The target is a DegV family protein from Terrisporobacter.

Target sequence: NHVINNSRFLFTPETLEYLKKGGRIGGAAALFGNVLQIKPILTVVNGETSVFKKVRTRKKAIEEIVKTVLEEIESKGLGDIVVHHINCQEDGLKLAKALENKLGKKVEIQSIGPVIGVHVGPGSIGIAYYTK

Starting minibinder: MSFSEKIYEFLEERLGVSEETIKKMREEAKKYGEGRAYLNFLSYGMTNLDEEGLKEFFKFVKEEEKEQ

All structures and outcomes here are a model's predictions, and none has been verified by experiment.

The first step is Y38E+T47A+E51L. The binder's Tyr38 lies against the target's Val3, Ile4 and Ser7. Its Thr47 nestles among the target's Phe9, Ile86, Ile112 and Val120, and its Glu51 sits near the like charge of the target's Glu48. The modelled complex appears far less stable than the starting one, and the binder finds no reliable placement. Losing two nonpolar contact patches probably outweighs any relief of charge repulsion.

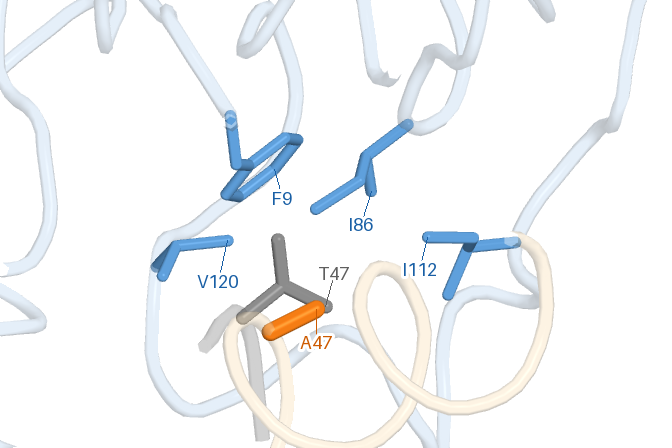
T47A beside the target's Phe9, Ile86, Ile112 and Val120, with the old side chain gray, the new one orange and target residues blue. Only one of the repeated predictions is pictured each time, with dashes for its possible hydrogen bonds; only those that persist from model to model count as bonds in the text.

Next comes F3K+L15N+L39F. The binder's Phe3 touches the target's Ile4, Leu15 makes a backbone hydrogen bond to the target's Ile116, and Leu39 rests on the target's Asp80, Val82, Ala128, Tyr129 and Tyr130. These replacements are predicted to make the binder far less sticky, again with no dependable pose. A ring may be too bulky at 39, or the two polar residues may unsettle helix 1.

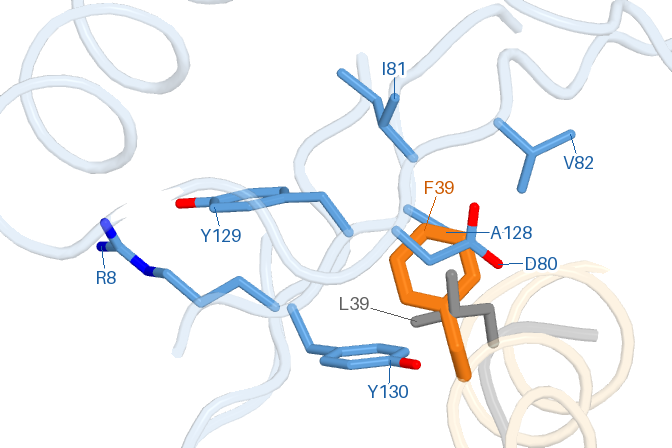
L39F, laid onto the earlier design's pose, with the target's Arg8, Asp80, Ile81, Val82, Ala128, Tyr129 and Tyr130.

In E28Q+F57M+F58Y, the binder's Glu28 starts out hydrogen-bonded to the target's Gln110, Phe57 has no lasting target contact, and Phe58 meets the target's Val44 and Gly47. With these replacements, predicted affinity rises, and this becomes the working design. Gln28 keeps its bond, Met57 stays off the target, and Tyr58 hydrogen-bonds to the target's Asn46. The binder's Leu54 now reaches the target's Val44 and Gly47. Tyrosine plausibly suits this polar loop by adding a hydroxyl to the ring, though no replacement is tested alone.

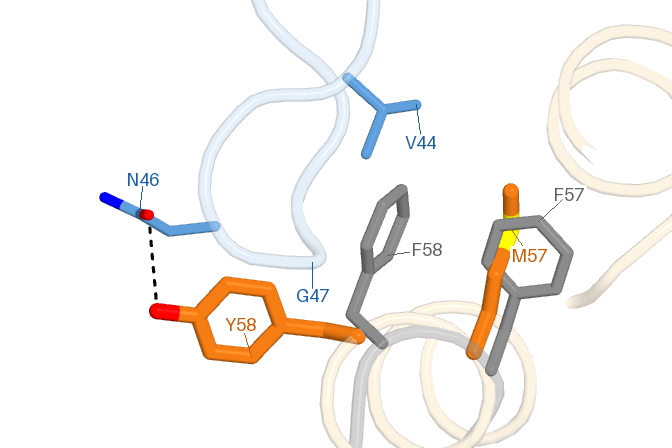
F58Y and F57M with the target's Val44, Asn46 and Gly47.

L39Q+D50W changes the binder's Leu39, seated on the target's strands, and Asp50, a loop residue skimming the target's Gly22, Arg24 and Val118. The complex appears far less stable in the model. Gln39 hydrogen-bonds to the backbone of the target's Asp80 and Ala128 but leaves Val82, while Trp50 finds no steady partner. The binder's Leu15, Gln28 and Asn40 lose hydrogen bonds. Burying an amide where leucine fitted may cost more than its new bonds repay.

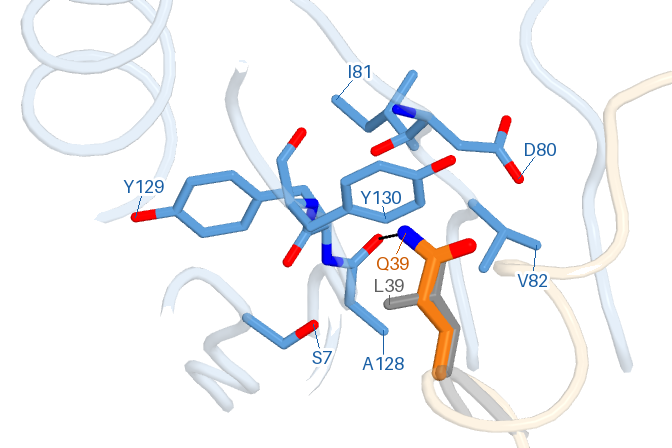
L39Q with the target's Ser7, Asp80, Ile81, Val82, Ala128, Tyr129 and Tyr130.

The following step is N40H+V61F+K62L. The binder's Asn40 hydrogen-bonds to the target's His84 and Gln110, Val61 touches the target's Ile4, and Lys62 has no regular contact. The binder is predicted to become far less sticky. His40 only grazes Gln110, Phe61 still meets Ile4, and Leu62 contacts nothing on the target. The binder's Leu15 and Gln28 also lose hydrogen bonds. Extra bulk at 61 might shift the binder, but the three effects cannot be separated.

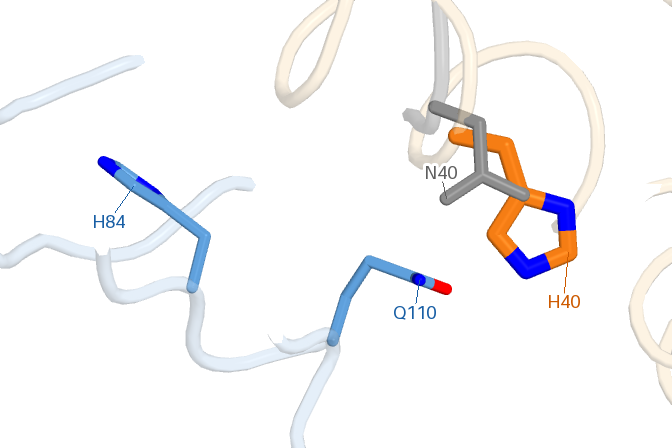
N40H with the target's His84 and Gln110.

T21E+T47A+E65A alters the binder's Thr21, which makes no steady contact, Thr47, beside the target's Phe9, Ile112 and Val120, and Glu65, against the target's Ile4. Expected affinity falls sharply. Glu21 brushes the target's Gln110, and Ala65 keeps Ile4. Ala47 retains only Ile112, losing even the backbone hydrogen bond to Val120. Both variants with T47A fare badly, suggesting that threonine's branched side chain is needed to fill this hollow.

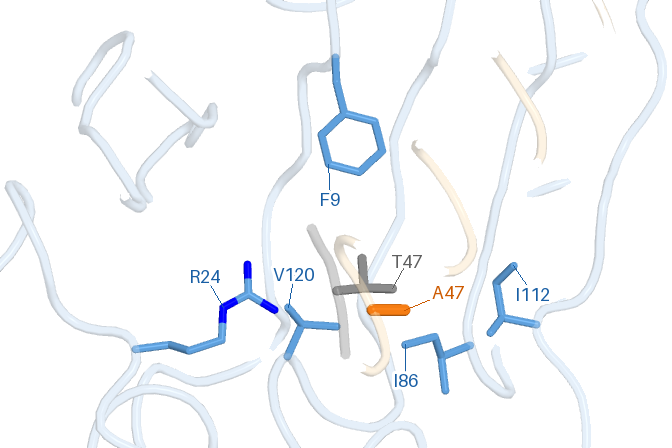
T47A with the target's Phe9, Arg24, Ile86, Ile112 and Val120.

Then comes Y32A+G45M+D50Y. The binder's Tyr32 lies along the target's Glu108 and hydrogen-bonds to it, while Gly45 and Asp50 lightly touch the target's Arg24. Carrying these replacements, the computed complex appears much less stable. Ala32 merely skims the target's Asp80, neither Met45 nor Tyr50 engages the target, and the binder's Gln28 and Tyr44 lose hydrogen bonds. The variant seems to give up a useful polar contact for bulk with nowhere to sit.

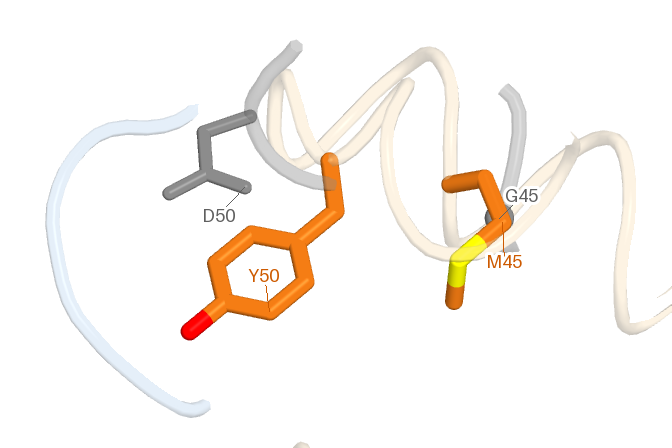
D50Y and G45M, with the old binder laid onto the new pose and no target residue near enough to draw.

R36A+L49F+L54V replaces the binder's Arg36, which forms a salt bridge with the target's Asp80 and leans on Val82, along with Leu49, whose backbone bonds to the target's Arg24, and Leu54, which covers the target's Arg24, Val44 and Gly47. The model makes this binder far less sticky and cannot place it with confidence. Alanine cannot form the salt bridge and valine has less reach than leucine, so two anchors may weaken together.

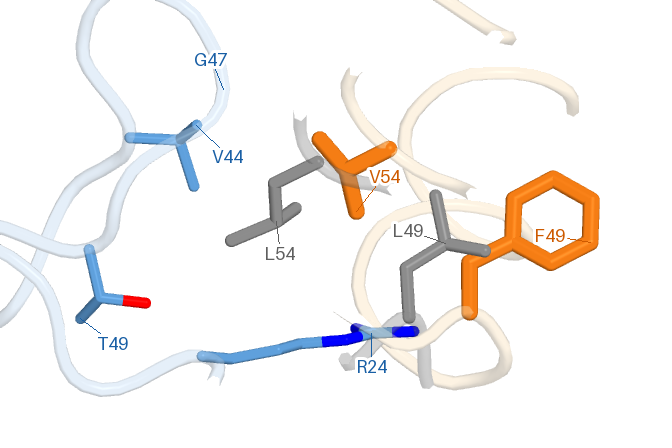
L54V and L49F with the target's Arg24, Val44, Gly47 and Thr49.

The next step is N40H+M46A. The binder's Asn40 bonds to the target's His84 and Gln110, while Met46 touches the target's Phe9 and Val44 and bonds through its backbone to Arg24. Predicted affinity goes up, and both replacements join the working design. His40 hydrogen-bonds to His84 and lies against Gln110. Ala46 keeps Phe9 and the backbone bond, and the binder's Tyr44 and Leu54 gain contact with the target's Gln110 and Glu48, respectively. A smaller residue at 46 may let the helix settle better. N40H also appeared in a much poorer variant, so its effect there may have depended on its companions.

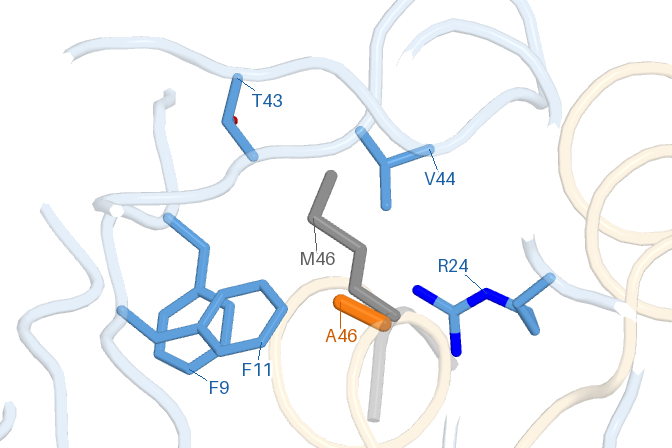
M46A with the target's Phe9, Phe11, Arg24, Thr43 and Val44.

Y38Q+L54Q puts amides in place of the binder's Tyr38, on the target's Val3, Ile4 and Ser7, and Leu54, on the target's Arg24, Val44, Gly47 and Glu48. The predicted complex is far less stable than the working design's. Gln38 stays by Val3 and Ile4 and hydrogen-bonds to Ser7. Gln54 bonds to the target's Thr49 but, of its old partners, keeps only Glu48. New hydrogen bonds apparently do not make up for lost hydrophobic cover.

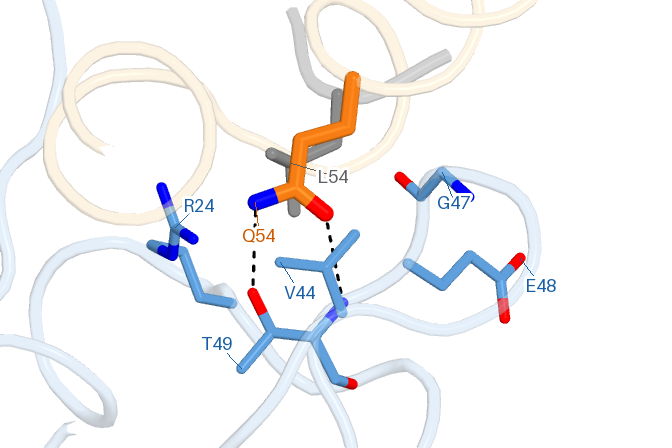
L54Q with the target's Arg24, Val44, Gly47, Glu48 and Thr49.

R36M+K55R changes the binder's Arg36, paired with the target's Asp80, and Lys55, which just reaches the target's Gly47. The binder comes out far less sticky in the prediction. Met36 touches Asp80 without a salt bridge and leaves the target's Val82, while Arg55 remains peripheral. The binder's Gln28 and His40 lose hydrogen bonds. Since the change at 55 is conservative, losing arginine at 36 is the likelier cause.

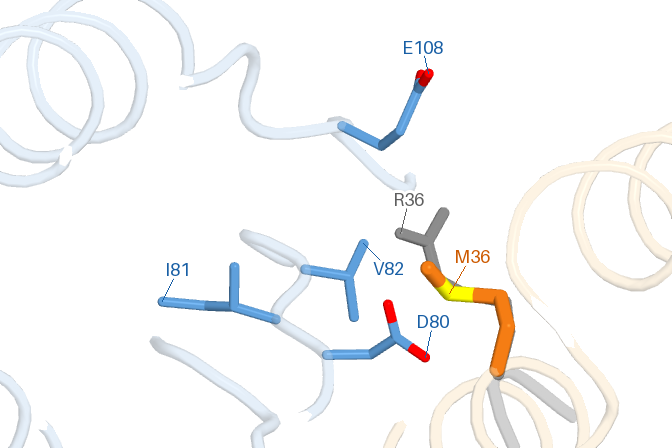
R36M with the target's Asp80, Ile81, Val82 and Glu108.

R36K+Y38L returns to the binder's Arg36, on the target's Asp80 and Val82, and Tyr38, on the target's Val3, Ile4 and Ser7. Modelled affinity drops steeply. Lys36 forms salt bridges with the target's Asp80 and Glu108 but misses Val82, and Leu38 keeps only Val3. The binder's Phe3 loses Ile4, and Tyr32 its bond to Glu108. Preserving charge and hydrophobicity is not enough here, perhaps because arginine's shape or the ring's breadth matters too.

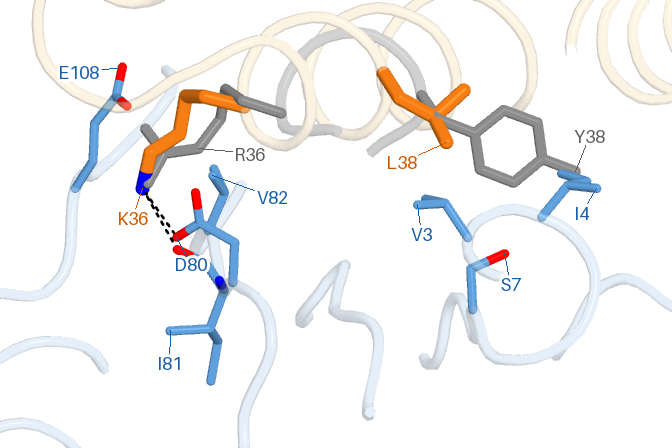
R36K and Y38L with the target's Val3, Ile4, Ser7, Asp80, Ile81, Val82 and Glu108.

In A46L+E65D, the binder's Ala46 begins beside the target's Phe9, and Glu65 beside the target's Ile4. The complex appears less stable in the model, a clear but moderate setback. Leu46 spreads over the target's Phe9, Phe11, Thr43, Val44 and Thr49, and Asp65 adds hydrogen bonds to the target's Asn1 and Asn5. These gains do not explain the result. The binder's Leu54 does lose Val44, so crowding at 46 is possible, as is aspartate's poorer fit in a helix.

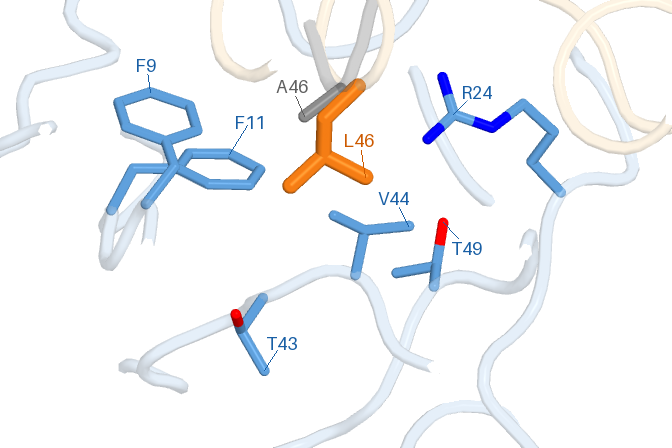
A46L with the target's Phe9, Phe11, Arg24, Thr43, Val44 and Thr49.

Q28R+D50W+L54Y replaces the binder's Gln28, bonded to the target's Gln110, Asp50, against the target's His119, and Leu54, on the target's Arg24, Val44, Gly47 and Glu48. The binder is expected to be much less sticky. Arg28 pairs with the target's Glu108, and Trp50 takes over much of Leu54's patch while Tyr54 loses contact. The binder's Ala46 and Thr47 lose their backbone bonds to the target's Arg24, His119 and Val120, suggesting that the large rings dislodge the end of helix 3.

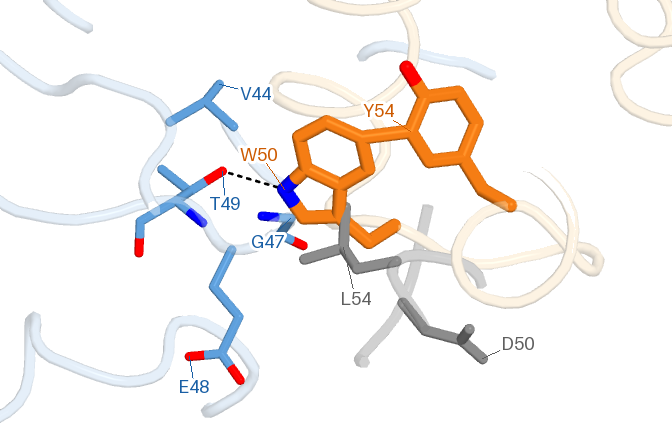
D50W and L54Y, with the old binder laid onto the new pose, beside the target's Val44, Gly47, Glu48 and Thr49.

S43R+K55P alters the binder's Ser43, tucked against the target's Phe9 and hydrogen-bonded to His84, and Lys55, at the fringe near the target's Gly47. Predicted affinity falls a long way, and no trustworthy pose emerges. Arginine is probably too large for serine's niche, and proline may disrupt helix 4.

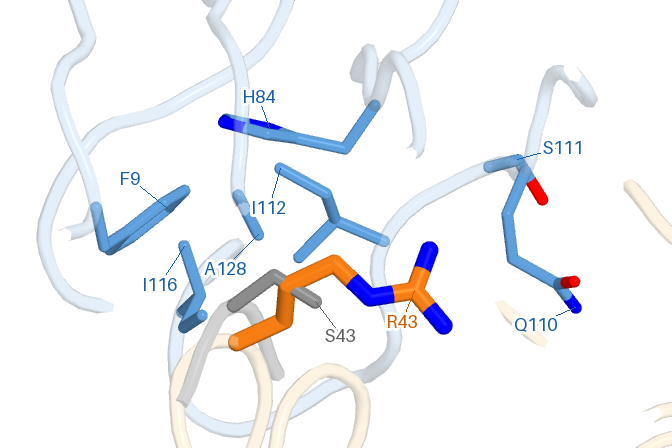
S43R with the target's Phe9, His84, Gln110, Ser111, Ile112, Ile116 and Ala128.

L39I+L42F+S43N changes the binder's Leu39, on the target's Asp80, Ile81 and Ala128 to Tyr130, Leu42, on the target's Ser7 and Arg8, and Ser43, on the target's Phe9 and His84. The modelled complex appears far less stable. Ile39 keeps most of its site, Phe42 trades Arg8 for the target's Ile4, and Asn43 bonds to His84 but leaves Phe9. The binder's Phe3 and Tyr38 both lose Ile4, so this closely fitted face seems to tolerate little reshaping.

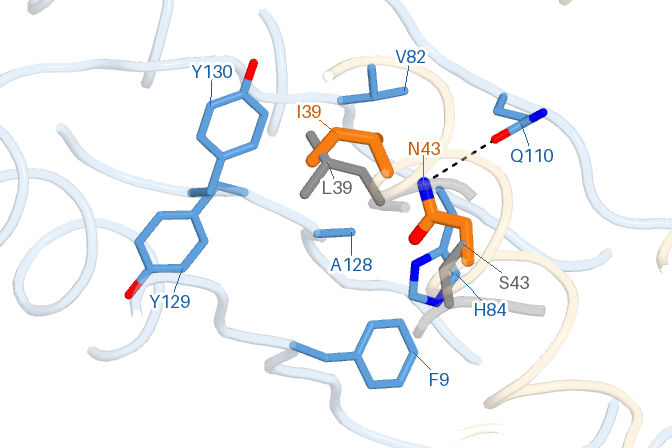
L39I and S43N with the target's Phe9, Val82, His84, Gln110, Ala128, Tyr129 and Tyr130.

The best design overall carries E28Q+N40H+M46A+F57M+F58Y. It is predicted to bind far better than the start, with a confidently modelled interface.

Final sequence: MSFSEKIYEFLEERLGVSEETIKKMREQAKKYGEGRAYLHFLSYGATNLDEEGLKEMYKFVKEEEKEQ

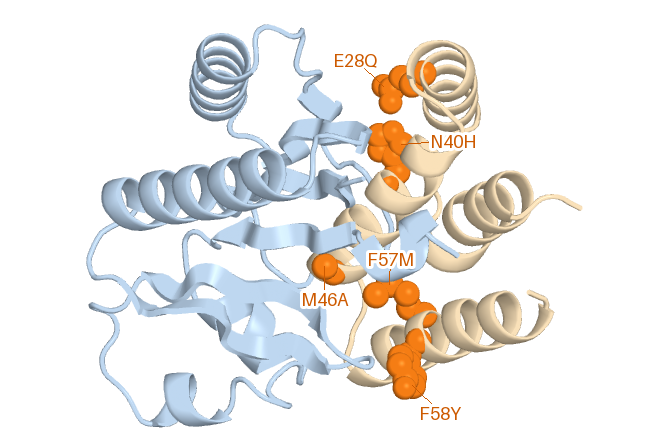
The final complex, with the target pale blue, the binder pale orange and side chains that differ from the start as orange spheres.

The predictions favor a binder whose helix 3 lies closely along the target's strands, although grouped replacements leave each position's share uncertain. That helix does best with Arg36 against the target's Asp80 and Val82, an aromatic Tyr38 over the target's Val3 and Ile4, and leucines at 39 and 42. It pairs His40 and a small Ser43 with the target's His84, sets a small Ala46 by the target's Phe9, and fits Tyr44 and a branched Thr47 around the target's Ile112. Backbone bonds to the target's Arg24, His119 and Val120 hold the helix's end.

On the flanks, the model favors the binder's Gln28 and Tyr32 as hydrogen-bond partners for the target's Gln110 and Glu108, with Leu54 and Tyr58 covering the target's Val44 to Glu48. It disfavors variants with polar residues at binder positions 38, 39 or 54, added bulk at 43, 46 or 50, alanine at 47, or no arginine at 36. Extra contacts seem worth little when they disturb this fit.